# Tuning a minibinder against a ribosomal subunit interface protein

The target is the ribosomal subunit interface protein from the Parcubacteria group.

Target sequence: MLKTIVRAVNFKLTDPISQHINGKSIDLERFLKRFDTKAAELRVEVGLPSRHHRSGEIFYAEINLKLPGKLLRAEEKHFELSAALNTAFKDIETQVRKFKGKAIKQKPEKISRL

Starting binder: SILLVFPPINVNGRPLPSAIQSEKDGDGYAVSVRNLKTGKVLNFTISKKDMDEYEDVIEKKKEIDVNQLPEKIKQAVLEVSQ

The two are predicted to dock like this:
């Protein structure tokens, strides 16, 4: 199980958001196993510049994945927190794939099932 | 800011699915320990010294045993595990 540390800044971390992050952590651990990669830990930061400032504020998500001898980092911003998180996690997966250069094939039919 | 940790905590040879949330509150920290299987939760406060000890365990240990945790957090984990 991948140790996951979440920091929320100027933002109340609700149970649905916590569950979403936990689910993404589980998915990432499964992805890493396909690349024979063991992570030491996952760090996720989510937040807003300030609380209750204006509607339409931009959420940010920052992800740091600590691998043996390597730290991978992604930052994303979006009007929706889930979108920032999803994009940041996908960025991390791309970096793992590039870093490892492994021949794990993507399935021909890439279907988003959300 | 809020800190949430999903550590696998070993309780007497069994992993406890848990969520431990903490937030600075005055000179100390408000802490919530939740058993993710049952939903049982305990809320309490700890000193900065105990929070630093907790963070040191989280930072250094790949796998966490309940006996490695600061006493208040350890007792909360044991209670929600019942």
């Amino acid at each position: 199980m991948l140790k996951t540390i979440v920091r929320a800044v100027n933002f109340k971390l609700t149970d649905p958001i916590s569950q979403h992050i936990n689910g993404k952590s589980i998915d990432l651990e499964r992805f890493l196993k396909r690349f024979d990669t063991k992570a030491a830990e996952l760090r996720v930061e989510v937040g807003l510049p300030s609380r209750h400032h204006r509607s339409g504020e931009i959420f940010y998500a920052e992800i740091n994945l600590k691998l043996p001898g390597k730290l991978l980092r992604a930052e994303e911003k979006h009007f929706e927190l889930s979108a920032a998180l999803n994009t940041a996690f996908k960025d991390i997966e791309t970096q793992v794939r590039k870093f490892k250069g492994k021949a794990i094939k993507q399935k021909p039919e890439k279907i988003s099932r959300l | 800011s809020i800190l949430l940790v999903f550590p696998p905590i070993n309780v007497n040879g069994r992993p406890l699915p848990s969520a431990i949330q903490s937030e600075k509150d005055g000179d100390g920290y408000a802490v919530s320990v939740r058993n993710l299987k049952t939903g049982k939760v305990l809320n309490f406060t700890i000193s900065k010294k105990d929070m630093d000890e907790y963070e040191d365990v989280i930072e250094k240990k790949k796998e966490i045993d309940v006996n490695q945790l600061p006493e208040k957090i350890k007792q909360a984990v044991l209670e929600v595990s019942q």

Every structure and binding effect described here is computed rather than measured.

## 1. What do Phe6Val and Glu23Arg do to the binder?

Result: Predicted binding is greatly reduced, and the candidate cannot be placed reliably on the target. In the starting design, the binder's first strand pairs with a target strand. There Phe6 makes a backbone hydrogen bond with target Thr4 and rests against Thr4, Val6, Ser18 and Asn22. Glu23, on the binder's second strand, has no lasting contact, so losing the ring is the likelier cause.

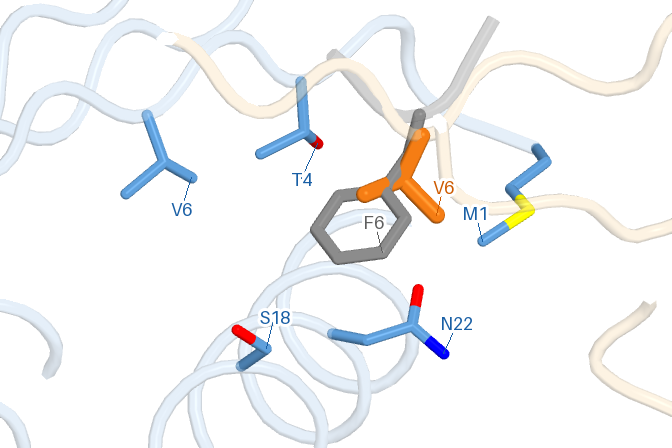
Phe6Val, with the old side chain gray, the new one orange, and target Met1, Thr4, Val6, Ser18 and Asn22 blue. Dashes in these pictures mark polar contacts in a single prediction; the description keeps to bonds found in a majority of the models.

## 2. How does Phe6Ala fare with Glu59Trp?

Result: This pair is computed to be strongly unfavorable, with no dependable binding arrangement. Alanine removes the ring, while tryptophan removes the charge that lets Glu59, on the binder's first helix, form a salt bridge with target Arg43. Either loss could be responsible.

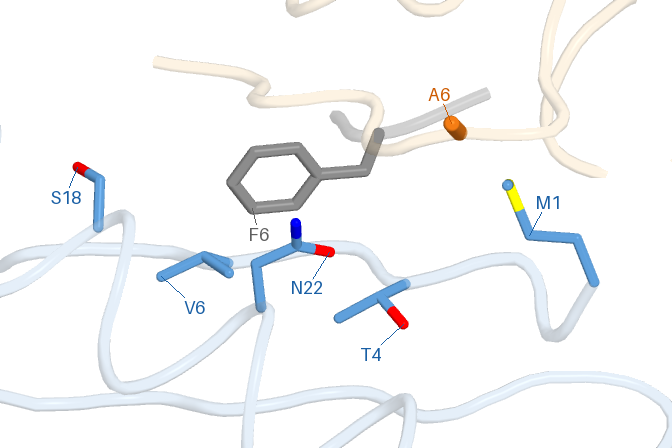
Phe6Ala laid onto the earlier pose, with target Thr4, Val6, Ser18 and Asn22.

## 3. What happens with Glu23Leu and Ile58Phe?

Result: The candidate is expected to be a much weaker binder, and its position is uncertain. Ile58, on the first helix, touches target Ile5 and hydrogen bonds through its backbone to target Lys3. A rigid ring may fit poorly there, although Glu23Leu could also contribute.

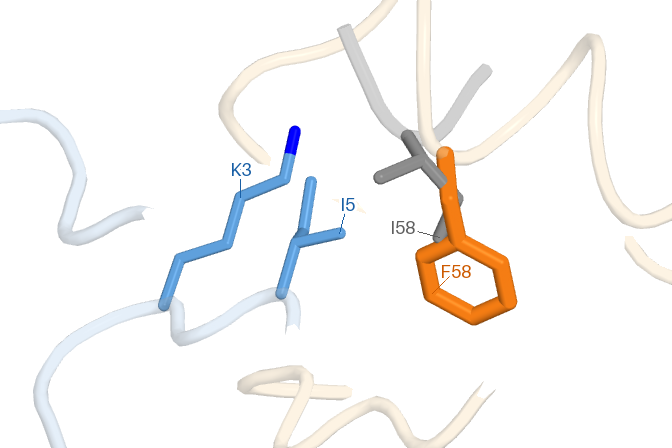
Ile58Phe beside target Lys3 and Ile5.

## 4. What about Phe6Tyr with Ile58Gly?

Result: Predicted binding is sharply reduced, and no trustworthy complex emerges. Tyrosine adds a hydroxyl to a ring already nestled against the target. Glycine removes the side chain that meets target Ile5 and may loosen the binder's helix. The two effects cannot be separated.

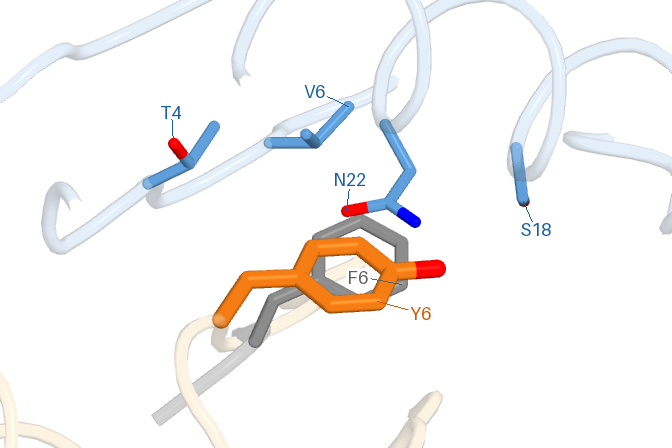
Phe6Tyr with target Thr4, Val6, Ser18 and Asn22.

## 5. What does Leu4Ala change?

Result: Predicted binding is essentially unchanged, and the starting design remains the running best. Leu4, on the first strand, lies against target Val6, Leu13 and Ser18. Alanine gives up that packing but keeps the backbone hydrogen bond with Val6, suggesting that strand pairing matters more here than the side chain's contacts.

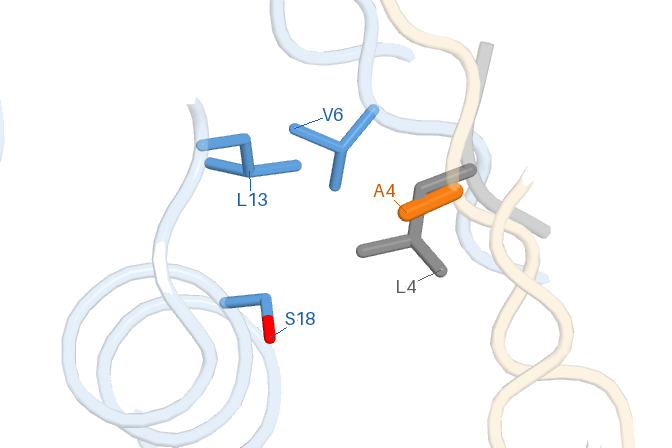
Leu4Ala with target Val6, Leu13 and Ser18.

## 6. How does Pro8Ala fare?

Result: The mutation is computed to be favorable, and this candidate becomes the running best. Both residues touch target Met1, so the contacts do not explain the gain. Alanine may let this end of the first strand adopt a shape that proline's ring restricts.

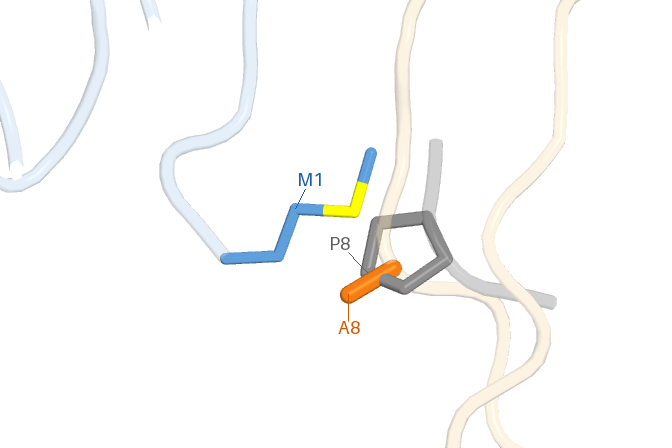
Pro8Ala beside target Met1.

## 7. What do Ile2Gln and Glu59Trp do?

Result: Predicted binding is reduced relative to the running best, which now carries Ala8. Ile2, on the first strand, leans on target Lys12 and Leu13. Glutamine keeps the Lys12 contact and the backbone pairing with target Ala8, but trades packing against Leu13 for a hydrogen bond to its backbone.

Trp59 lies against target Ile5 and Arg43 without the salt bridge. Binder Phe6 also loses target Val6, and binder Ala8 loses target Met1. The new contacts apparently fail to repay these losses.

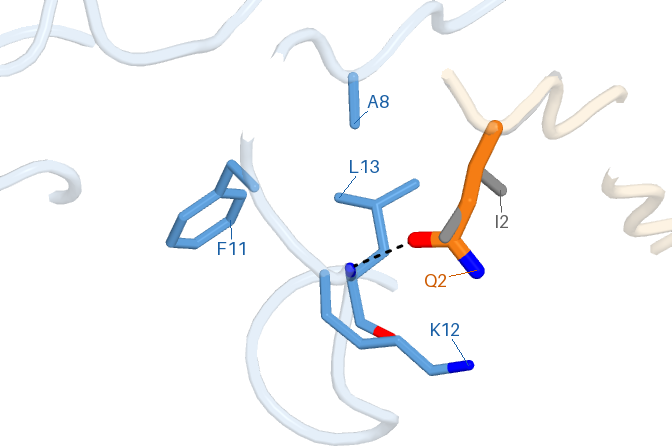
Ile2Gln with target Ala8, Phe11, Lys12 and Leu13.

## 8. What follows from Ile2Tyr and Phe6Tyr?

Result: This candidate is expected to be a weaker binder. Both positions keep their backbone pairing, but Tyr2 rests on target Ala8 instead of Lys12 and Leu13. Tyr6 gives up packing against target Val6 and Ser18 and hydrogen bonds to the Ser18 backbone. Binder Ala8 loses target Met1.

Salt bridges appear from binder Glu23 to target Lys12 and from binder Glu55 to target Arg7, yet the lost packing seems to outweigh them.

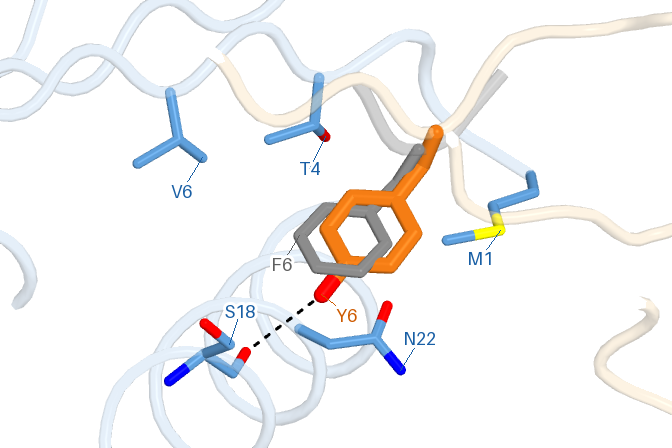
Phe6Tyr with target Met1, Thr4, Val6, Ser18 and Asn22.

## 9. How do Ser1Glu and Leu4His fare?

Result: The pair is computed to be highly unfavorable, leaving the binding mode unresolved. Ser1, at the binder's tip, only grazes target Arg7 and Ala8. Histidine brings a polar ring to a position facing hydrophobic target Val6 and Leu13, which makes it the more plausible cause.

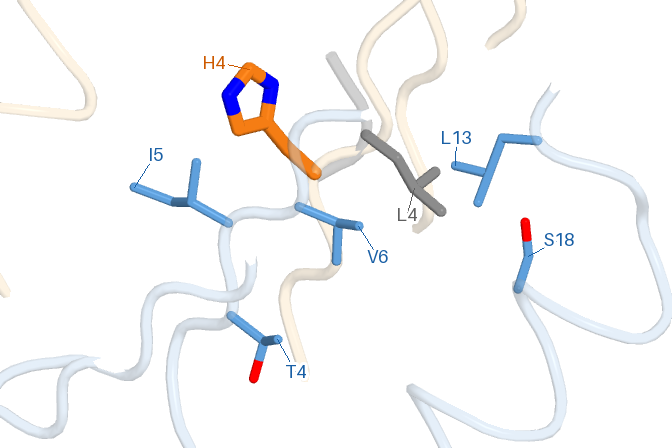
Leu4His laid onto the earlier pose, with target Thr4, Ile5, Val6, Leu13 and Ser18.

## 10. What does Pro17Phe do?

Result: Predicted binding is greatly reduced. This second-strand position touches target Met1 before and after, so the contacts offer no explanation. The larger side chain might disturb the binder's local shape.

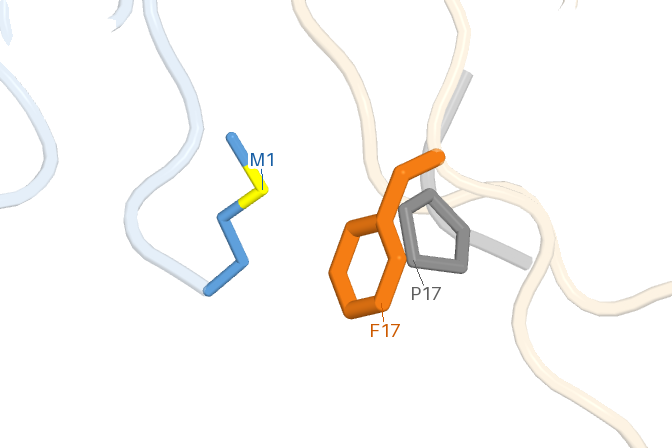
Pro17Phe beside target Met1.

## 11. What about Ala8Met with Leu36Arg?

Result: A much weaker binder is expected. Met8 fails to hold alanine's contact with target Met1. In a binder loop, Leu36 only brushes target Asn22, and arginine merely skims Met1 and Asn22. Neither long side chain finds a firm partner, though that hardly explains so large a drop.

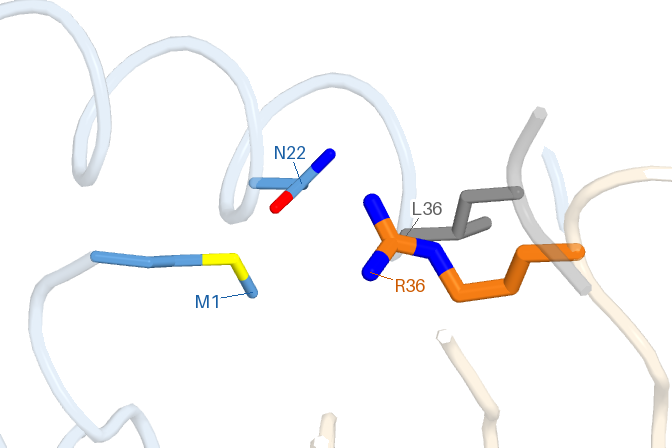
Leu36Arg with target Met1 and Asn22.

## 12. What does Glu59Gln change?

Result: The mutation is computed to be unfavorable. The salt bridge with target Arg43 becomes a hydrogen bond. Glutamine is nearly the same size and shape as glutamate, so the negative charge itself probably matters.

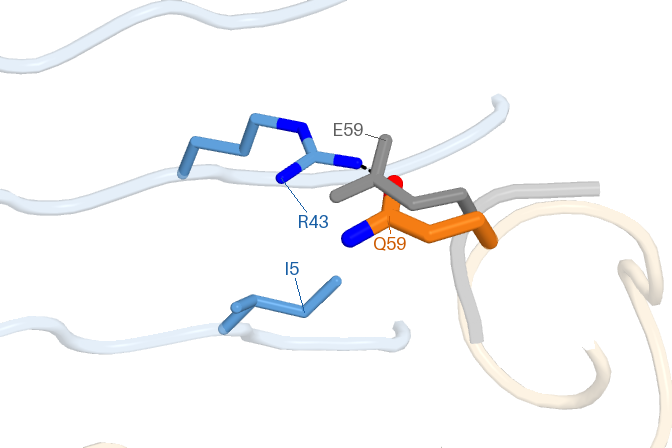
Glu59Gln with target Ile5 and Arg43.

## 13. How does Leu4Trp fare?

Result: Predicted binding is steeply reduced. Tryptophan loses leucine's packing and its backbone hydrogen bond with target Val6, making only glancing contact with the target strand. Binder Ile2 loses its pairing with target Ala8 and its contact with Lys12, and binder Phe6 loses target Val6. Although binder Pro7 gains contact with target Met1 and Leu2, the bulky ring appears to pry the paired strands apart.

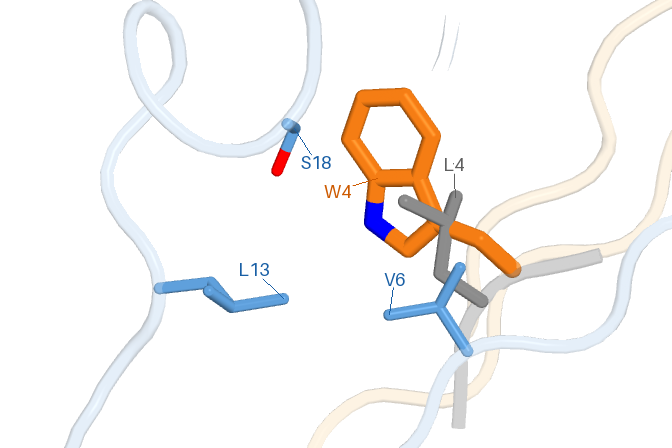
Leu4Trp with target Val6, Leu13 and Ser18.

## 14. What happens with Leu4Phe?

Result: This mutation is computed to be strongly unfavorable. Phenylalanine keeps the backbone bond and the contacts with target Val6, Leu13 and Ser18, and binder Ile2 even gains packing against target Ala8. The contacts do not account for the drop, but with alanine tolerated and tryptophan disruptive, crowding is a reasonable inference.

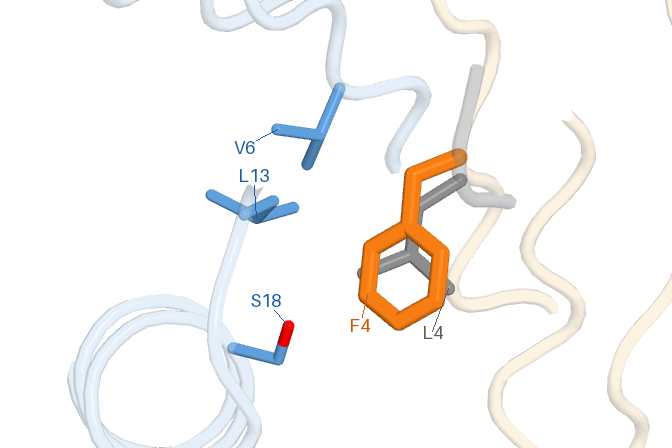
Leu4Phe with target Val6, Leu13 and Ser18.

## 15. What does Leu4Phe do alongside Pro17Ala?

Result: The candidate is expected to be a far weaker binder than the running best. Phe4 retains its backbone bond and meets target Val6 and Ser18, but loses Leu13. Ala17 touches target Met1 as proline does. The previous candidate suggests that Leu4Phe alone could explain this outcome.

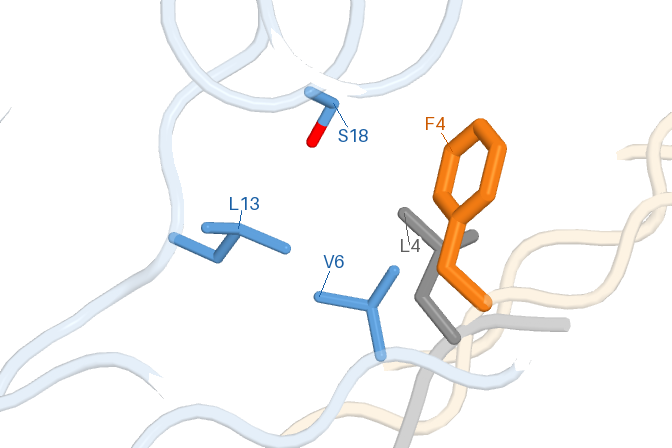
Leu4Phe in the double mutant, with target Val6, Leu13 and Ser18.

## 16. What does Ile58Tyr change?

Result: Predicted binding is reduced. In the running best, Ile58 contributes a hydrogen bond from its backbone to target Lys3. Tyrosine settles against target Ile5 but loses that bond, and binder Ile2 loses target Leu13. The ring may nudge the binder out of position.

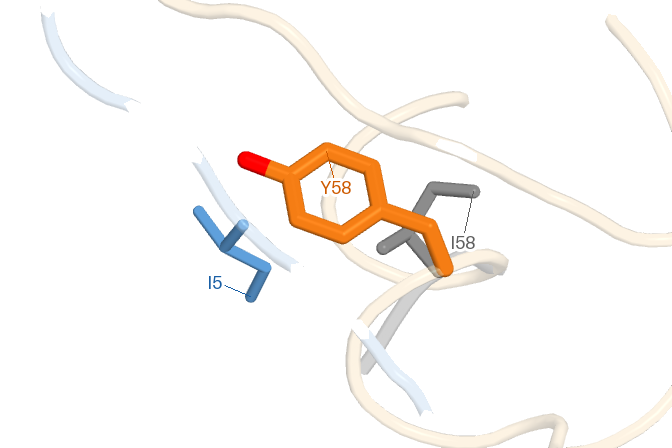
Ile58Tyr beside target Ile5, with the old binder laid onto the new pose.

## 17. How do Pro7Leu and Ala19Gln fare?

Result: Predicted binding is greatly improved, and this candidate becomes the running best. On the binder's second strand, Ala19 has no stable contact, whereas glutamine reaches a target helix and hydrogen bonds to the target's own Gln19. On the first strand, Pro7 grazes target Met1, and leucine lightly brushes both Met1 and Lys3.

Binder Glu55 also gains a salt bridge with target Arg7, while binder Ala8 loses target Met1. The new polar contacts and a strand relieved of another proline may both help, but neither mutation is tested alone.

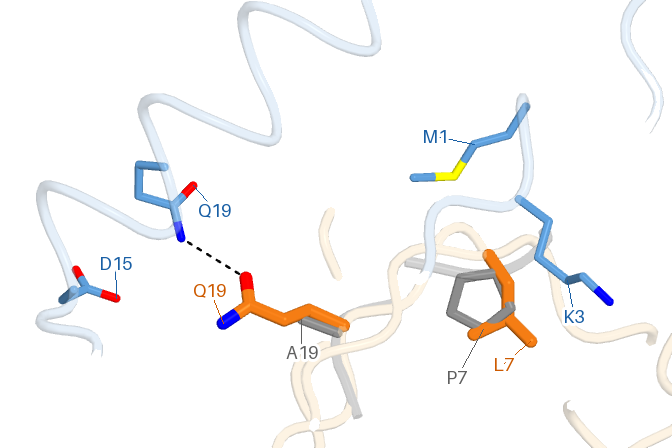
Pro7Leu and Ala19Gln with target Met1, Lys3, Asp15 and Gln19.

## What does this target want from a binder?

The best design overall carries Pro7Leu, Pro8Ala and Ala19Gln. It has a confidently predicted interface and is expected to be a much stronger binder than the starting design.

Final binder: SILLVFLAINVNGRPLPSQIQSEKDGDGYAVSVRNLKTGKVLNFTISKKDMDEYEDVIEKKKEIDVNQLPEKIKQAVLEVSQ

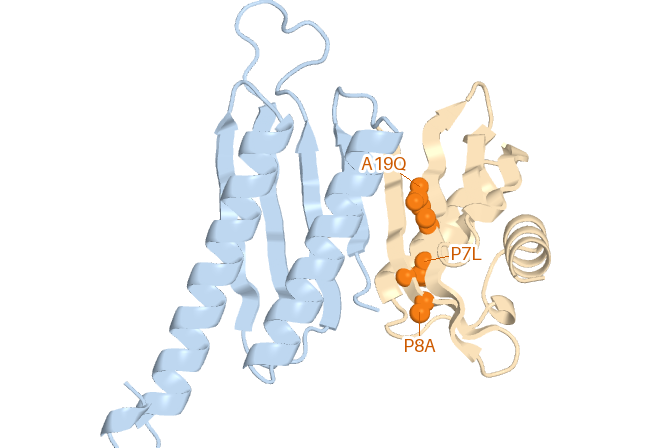
The final complex, with the target pale blue, the binder pale orange and the side chains that differ from the start as orange spheres.

The predictions favor a paired strand, with the backbones of binder Ile2, Leu4 and Phe6 bonded to target Ala8, Val6 and Thr4, respectively. Position 4 suits leucine or alanine, and aromatic rings there are best avoided. Hydrophobic isoleucine at 2 and phenylalanine at 6 look worth keeping, although their replacements always come with a second mutation. Further along, alanine is preferred to proline at 8.

Around that strand, the predictions favor complementary polar contacts. These include a negative charge at binder position 59 for target Arg43 and, less certainly, Glu55 for target Arg7. The backbones of binder Ile58 and Lys61 hold target Lys3, and candidates with a ring at 58 fare worse, as does the one with phenylalanine at 17. Leucine at binder position 7 and glutamine at 19 are favored together, with the glutamine reaching the target helix. Overall, the modelled interface favors intact strand pairing, matched polar partners and no added aromatic bulk.